Nanobody substitutions at the helical surface of YaaL

The target is YaaL from Salisediminibacterium, or possibly one domain of it. Its binding site is mostly helical, with hydrophobic side chains set among charged ones. The binder is a 126-residue nanobody, numbered sequentially rather than by an antibody scheme.

Target sequence: MFSRKGKMRREKDAELIALLDRFKRQADEQDARIHQSVNASPEIERQSKLARAKYYFLLREARHRRTRFQ

Starting nanobody: QVQLQESGGGLVQAGGSLRLSCAASERISDESVIGWFRQGPGKEREFAAAILLILDRTYYADSVKGRFTISRDNDKNTVYLQMNSLKPDDTAVYYCAAARLGNFIFRGDPKKYDYWGQGTQVTVSS

The predicted pose of the binder on its target:
Amino acid sequence: MFSRKGKMRREKDAELIALLDRFKRQADEQDARIHQSVNASPEIERQSKLARAKYYFLLREARHRRTRFQ
Amino acid sequence: QVQLQESGGGLVQAGGSLRLSCAASERISDESVIGWFRQGPGKEREFAAAILLILDRTYYADSVKGRFTISRDNDKNTVYLQMNSLKPDDTAVYYCAAARLGNFIFRGDPKKYDYWGQGTQVTVSS
């Protein structure tokens, strides 16, 4: 039987990774909108940049979390 | 395209140790999961260990837990599998493989890994 601490950590890792994956998919979808646009509007470009920034922010937070663990 | 190459396999007596290396042709993105799989004679390829690079977290199959340790060297683009207290049942071809971060929850499923090494033979004699 795994310890409760080890099981909880695995569950939290999975939740963080699912969130990272979701933000990455959203960013990739916005990039696809720009690639398929004949004339990408400034609003579409802003949404794409925002989606990518959200993903990079969460990546940065995950990397900082890594350095805080032994 | 990332290329993976295992090394460090060989013949060892039961109770012995080996360290396998998985060298990547380019820096491995920390958006990756690196896994070690093994395939024994007449058996299917099975999960042994994985490292979730973004969090530096390690995961092990029950059959190797406590005996095997996966680690990495950031400077050398290399992931290691330290195998201690080896048993004849550990005899297999060992493969390293890489998957995208989104496939982390499927880390035990070889079909979810996009890049594979050629394998290195480990033989444990009694």

All structures and binding outcomes here are computed, not measured. Each design is compared with the parent, meaning the best design so far, and substitutions are always in the binder.

At the start, the binder's CDR1 loop reaches target Tyr55, Leu59, Arg63 and Arg66. CDR2 spans target residues from Arg9 to Ile17 and from Ala62 to Arg66, while CDR3 rests against target Ala14, Ile17 and Leu20.

1. Q: Which binds more strongly, p.Leu55Arg or the parent? A: The parent is predicted to, by a wide margin. In CDR2, Leu55 packs against target Asp13, Leu16 and Ala62, whereas the arginine version has no reliable docked structure. A positive charge probably suits this partly hydrophobic spot poorly, especially with target arginines nearby.

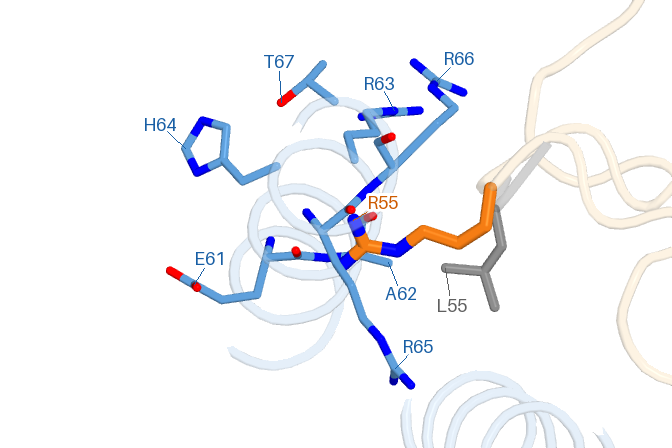
Binder p.Leu55Arg near target Ala62, Arg65 and Arg66, with the old side chain gray, the new one orange and target residues blue. These views use one predicted model apiece and draw its polar contacts as dashes; the text counts only contacts that most of the models share.

2. Q: Is the p.Phe104Gly design a better binder than the parent? A: Yes, it is predicted to be better. In CDR3, Phe104 packs against target Ala14 and Ile17. With glycine the pose shifts: backbone at 104 hydrogen-bonds to target Asp21, and backbone at 101 to target Lys24. Binder Arg57 also leaves the like-charged target Arg9. Losing the ring may let the loop settle against the helix. This design becomes the parent.

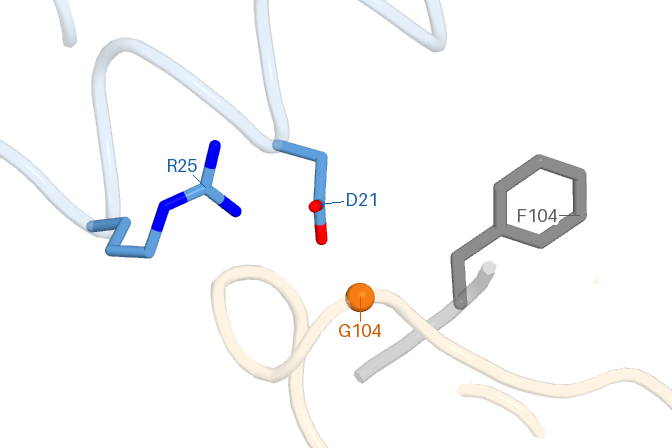
Binder p.Phe104Gly with target Asp21 and Arg25.

3. Q: Would p.Gly108Ala strengthen the grip on the target? A: No, modelled binding stays roughly where it was. Neither residue at this CDR3 position keeps in touch with the target, so the extra methyl group has no obvious partner. Gly108 stays.

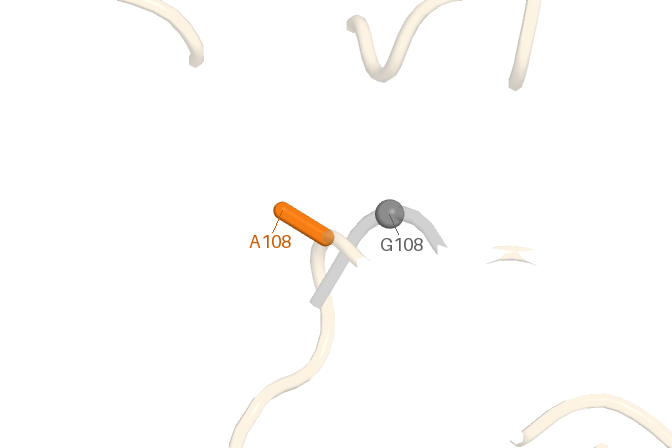
Binder p.Gly108Ala, with no target residue near enough to draw.

4. Q: How do p.Asp30Glu, p.Ile54Trp and p.Leu55Phe together rank against the parent? A: Far lower in predicted binding. In the parent, CDR1's Asp30 forms salt bridges with target Arg63 and Arg66. Ile54 packs on target Leu59, Ala62 and Arg63, and Leu55 on target Asp13, Leu16 and Ile17. The variant yields no trustworthy pose. The aromatic rings may crowd the site, but no substitution can be singled out.

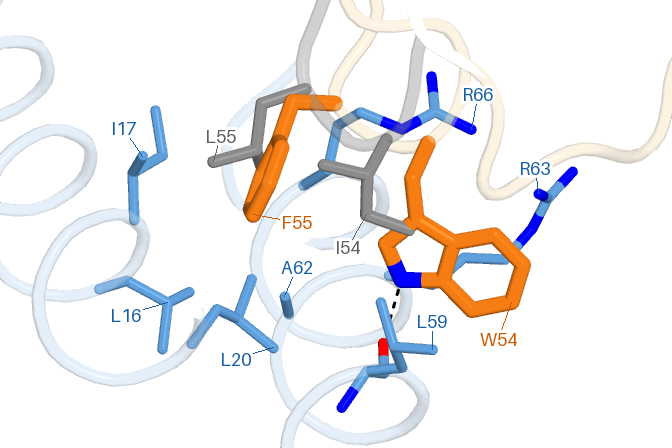
Binder p.Ile54Trp and p.Leu55Phe among target Leu16, Ile17, Leu20, Leu59 and Ala62.

5. Q: Does p.Ile105Val make a better binder? A: No, the two are predicted to be on par. Either side chain at this CDR3 position only grazes target Asp21, so trimming a carbon probably matters little. The parent keeps Ile105.

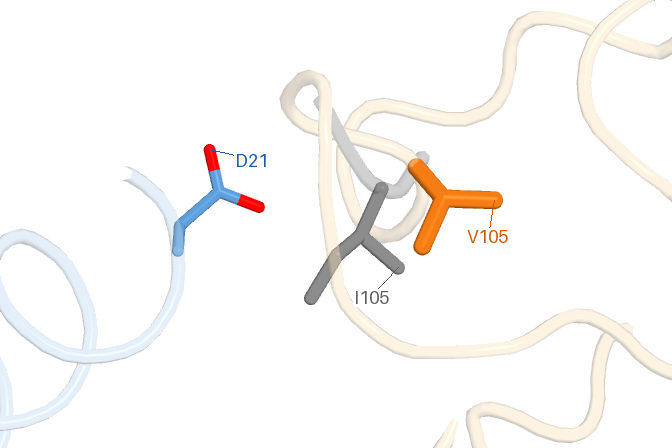
Binder p.Ile105Val beside target Asp21.

6. Q: Would p.Leu52Ile, p.Arg57Tyr and p.Leu101Gln tighten the grip? A: No, the predicted grip is much weaker. In CDR2, residue 52 still packs on target Ile17, and Tyr57 extends arginine's contact there to target Arg10, Asp13 and Ala14. In CDR3, Gln101 touches target Lys24 but lacks leucine's backbone hydrogen bond to it. Binder Gly102 also loses its bond to target Asp21, and binder Glu31 lets go of target Tyr55. These losses may outweigh the added packing, and the set is dropped.

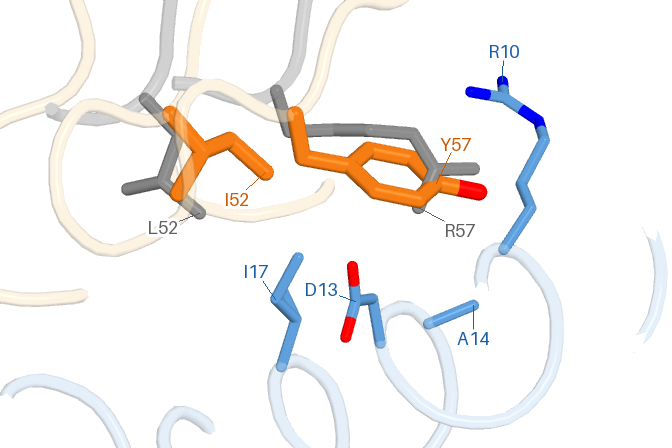
Binder p.Leu52Ile and p.Arg57Tyr with target Arg10, Asp13, Ala14 and Ile17.

7. Q: Between p.Gly102Ser and the parent, which binds more strongly? A: The parent appears far stronger in the models. The backbone of CDR3's Gly102 hydrogen-bonds to target Asp21, and with serine no dependable pose emerges. The loop may need glycine's small size or its unusual backbone angles.

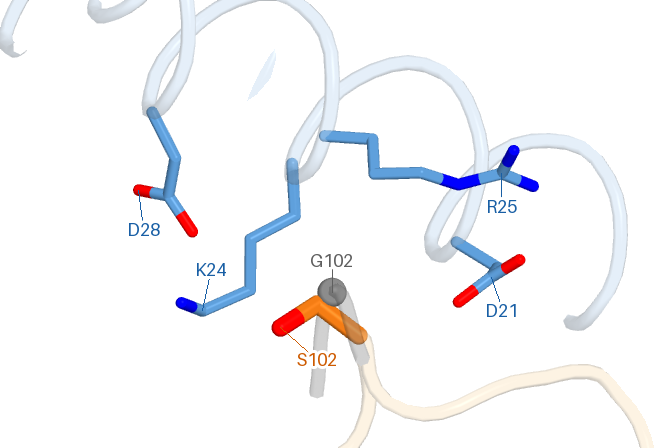
Binder p.Gly102Ser near target Asp21, Lys24, Arg25 and Asp28.

8. Q: Is p.Leu52Ile alone an improvement on the parent? A: Yes, it is the better binder by prediction. Both isomers pack on target Ile17, while binder Arg57 now also reaches target Ala14 and some packing elsewhere is lost. Branching nearer the backbone may adjust how CDR2 sits, though the contacts do not clearly explain the gain. Ile52 is carried forward.

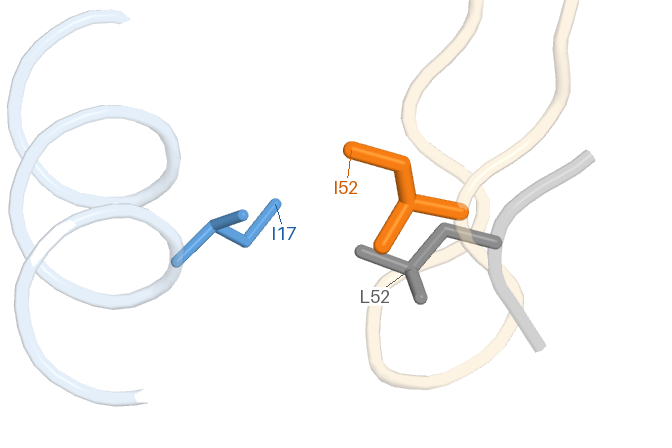
Binder p.Leu52Ile against target Ile17.

9. Q: Would p.Leu101Lys strengthen binding? A: No, it is expected to weaken binding sharply. Leu101 hydrogen-bonds through its backbone to target Lys24, and the lysine variant cannot be placed with confidence. Repulsion between the lysines could contribute, as could the loss of leucine's hydrophobic shape.

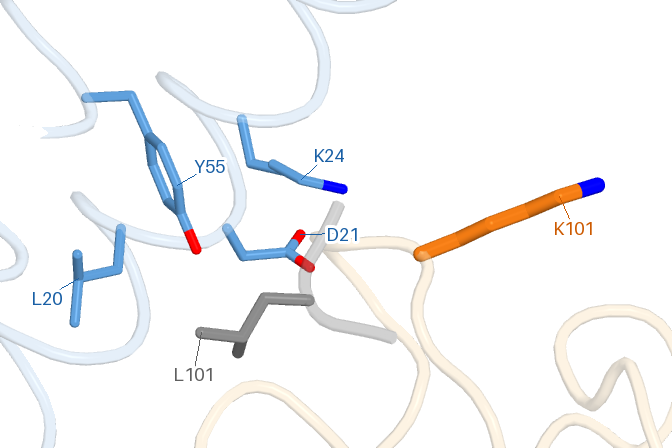
Binder p.Leu101Lys near target Leu20, Asp21, Lys24 and Tyr55.

10. Q: Where does p.Ile54Asp rank against the parent? A: Far behind in predicted strength. Ile54 packs against target Leu20, Leu59 and Ala62, and its backbone hydrogen-bonds to target Arg66. Aspartate keeps only the Leu59 contact and forms a salt bridge with target Arg63, while binder Asp30 loses its own salt bridges. The new ion pair seems a poor trade for covering a hydrophobic patch.

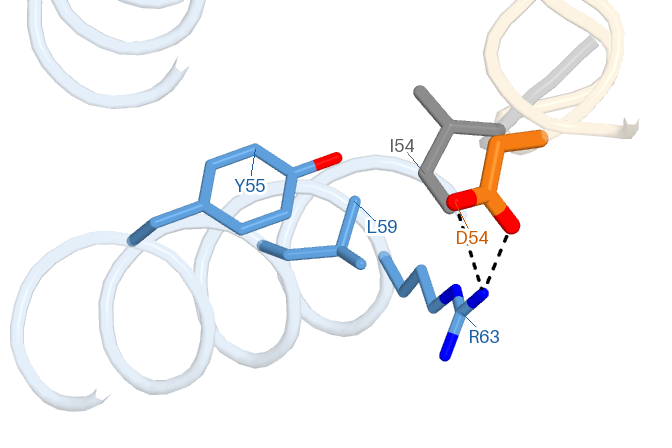
Binder p.Ile54Asp with target Tyr55, Leu59 and Arg63.

11. Q: Do p.Asp30Asn, p.Arg100Gln and p.Leu101Phe give a better binder? A: No, a much poorer one is predicted. Neutral Asn30 gives up the salt bridges to target Arg63 and Arg66, and residue 100 in CDR3 only brushes target Lys24 either way. Phe101 keeps the backbone bond and adds packing on target Ile17, Leu20, Asp21 and Lys24, but binder Ile52 loses target Ile17. The missing charge at 30 is a plausible cause, though it is not tested alone.

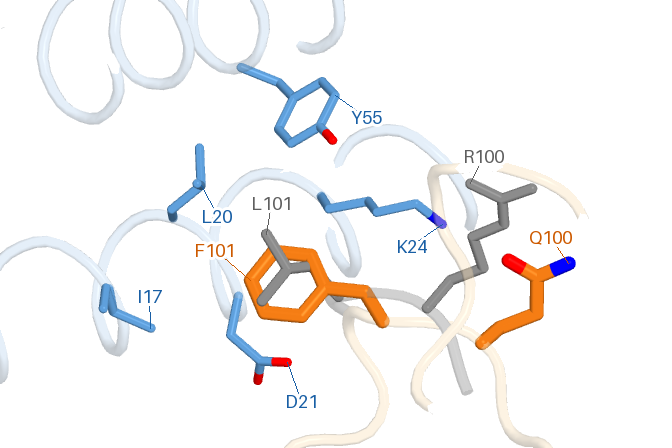
Binder p.Arg100Gln and p.Leu101Phe near target Ile17, Leu20, Asp21 and Lys24.

12. Q: Would p.Asp56Asn, p.Arg57Tyr and p.Lys112Arg firm up the grip? A: Yes, they strengthen predicted binding. Arg57 hydrogen-bonds to the backbone of target Arg10 and packs on target Ala14 and Ile17. Tyr57 also bonds to Arg10 and spreads its packing to Arg10 and Asp13, while binder Thr58 gains a backbone bond to Arg10. Residue 56 in CDR2 remains marginal, and 112 in CDR3 makes no lasting contact. Tyrosine's broad ring is the likeliest contributor, but it is not isolated. All three enter the parent, which leaves p.Leu101Gln the main suspect in design 6.

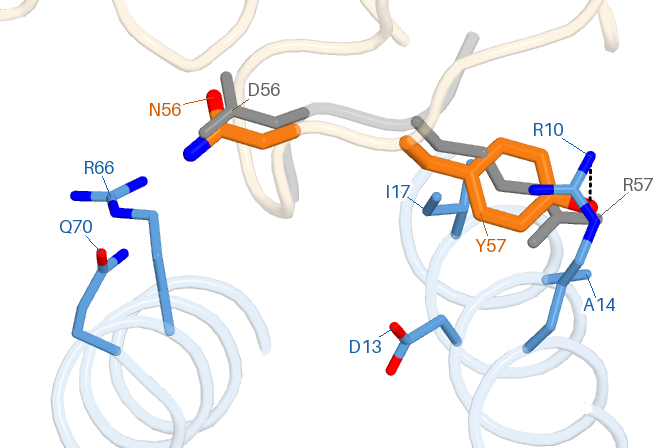
Binder p.Asp56Asn and p.Arg57Tyr with target Arg10, Asp13, Ala14, Ile17, Arg66 and Gln70.

13. Q: Which holds the target more strongly, p.Arg107Phe or the parent? A: The parent, and the computed gap is large. Neither side chain at this CDR3 position steadily contacts the target, yet binder Asp30 loses its salt bridges to target Arg63 and Arg66. The effect seems indirect, and the contacts do not show how it arises.

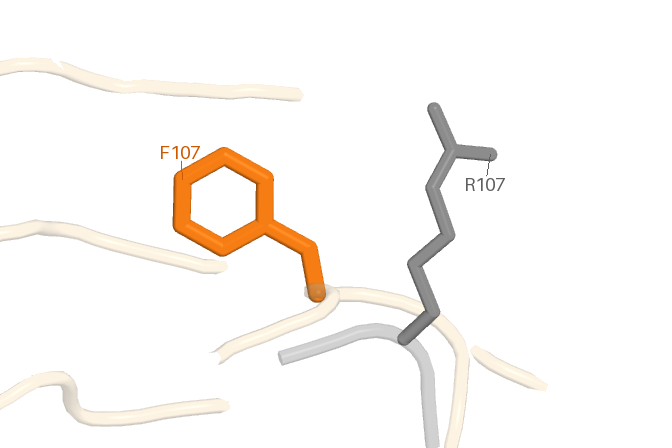
Binder p.Arg107Phe, with no target residue in drawing range.

14. Q: Is the p.Phe106Thr version a better binder? A: No, it is modelled as far poorer. This CDR3 position also lacks a stable target contact before or after, and again binder Asp30 parts from target Arg63 and Arg66. Phenylalanine may support the loop's shape from within, but that is conjecture.

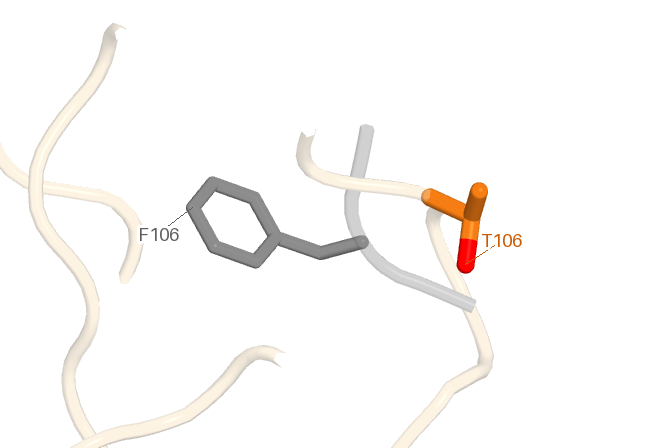
Binder p.Phe106Thr, with no target residue close enough to show.

15. Q: Would p.Ser32Tyr, p.Arg100Lys and p.Arg107Phe strengthen the hold? A: No, predicted binding is about unchanged. Positions 32 in CDR1 and 107 stay clear of the target, and Lys100 only skims target Lys24, which Arg100 does not reach in this parent. Binder Asp30 keeps its salt bridges this time, so the cost of Phe107 apparently depends on context. The parent stays.

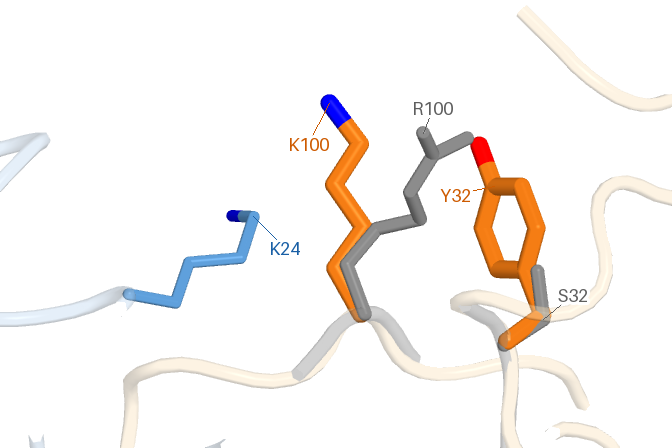
Binder p.Ser32Tyr and p.Arg100Lys, with target Lys24.

16. Q: How does p.Gly108Ala rank against the current parent? A: They look equivalent in predicted strength. Position 108 again makes no steady contact, and new packing of binder Ile105 on target Asp21 brings no clear benefit. Glycine is retained.

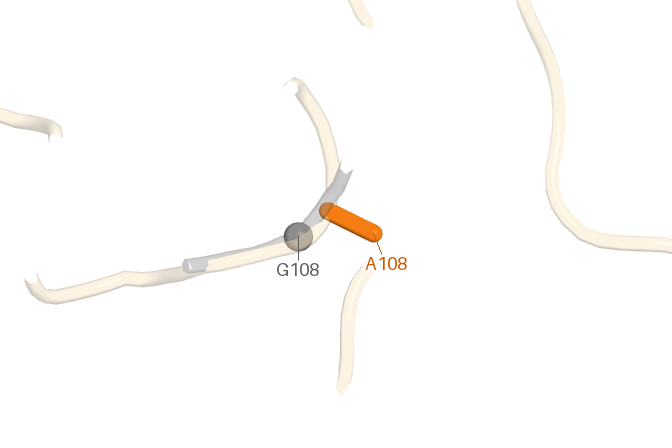
Binder p.Gly108Ala, with no target residue nearby to draw.

17. Q: Is the design with p.Leu55Ala, p.Thr58Val and p.Leu101Lys a better binder? A: No, it is predicted to be much worse. In the parent, Leu55 packs on target Asp13, Leu16, Ile17, Arg65 and Arg66, while the backbones of Thr58 and Leu101 bond to target Arg10 and Lys24, respectively. The variant has no credible pose. Alanine would remove much of that packing, but Lys101 is already damaging alone in design 9, so the roles of the others are unresolved.

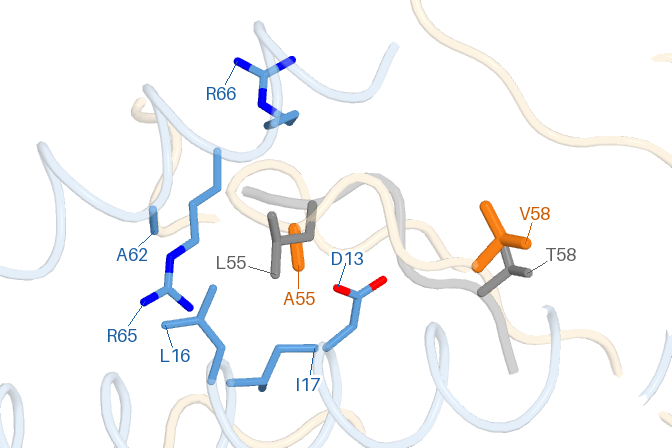
Binder p.Leu55Ala and p.Thr58Val near target Asp13, Leu16, Ile17, Ala62, Arg65 and Arg66.

The best overall is design 12, which carries p.Leu52Ile, p.Asp56Asn, p.Arg57Tyr, p.Phe104Gly and p.Lys112Arg. It is predicted to bind far better than the starting nanobody, with a confidently modelled interface.

Final nanobody: QVQLQESGGGLVQAGGSLRLSCAASERISDESVIGWFRQGPGKEREFAAAIILILNYTYYADSVKGRFTISRDNDKNTVYLQMNSLKPDDTAVYYCAAARLGNGIFRGDPKRYDYWGQGTQVTVSS

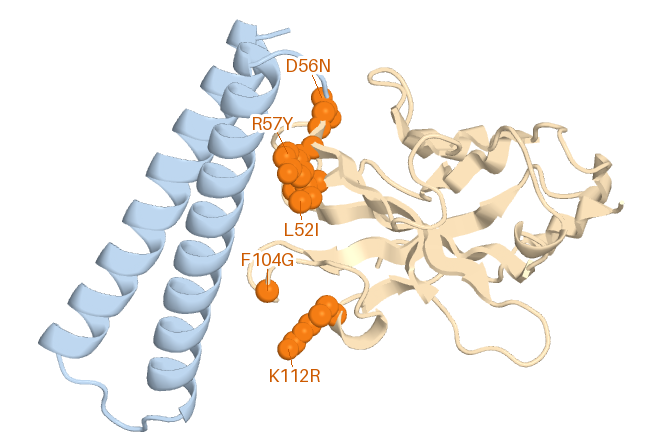
The whole final complex, with the target pale blue, the binder pale orange and side chains that differ from the start as orange spheres.

So what does YaaL want from a binder? The predictions favor an aliphatic CDR2 core: Ile52 on target Ile17, Ile54 on target Leu20, Leu59 and Ala62, and Leu55 on target Leu16 and Ile17. Beside it, the best design lays Tyr57 along the target helix from Arg10 to Ile17. In CDR1, the models favor acidic Asp30 facing target Arg63 and Arg66, with Glu31 hydrogen-bonded to target Tyr55.

CDR3 works mainly through its backbone, which bonds to target Lys24 at binder position 101 and to target Asp21 at 102 through 104. Here the predictions favor leucine at 101 and glycine at 102 and 104. They argue against aspartate at 54, positive charge at 55 or 101, and gaining contacts at the expense of Asp30's salt bridges. They also counsel care with binder Phe106 and Arg107, where a substitution can weaken modelled binding without touching the target.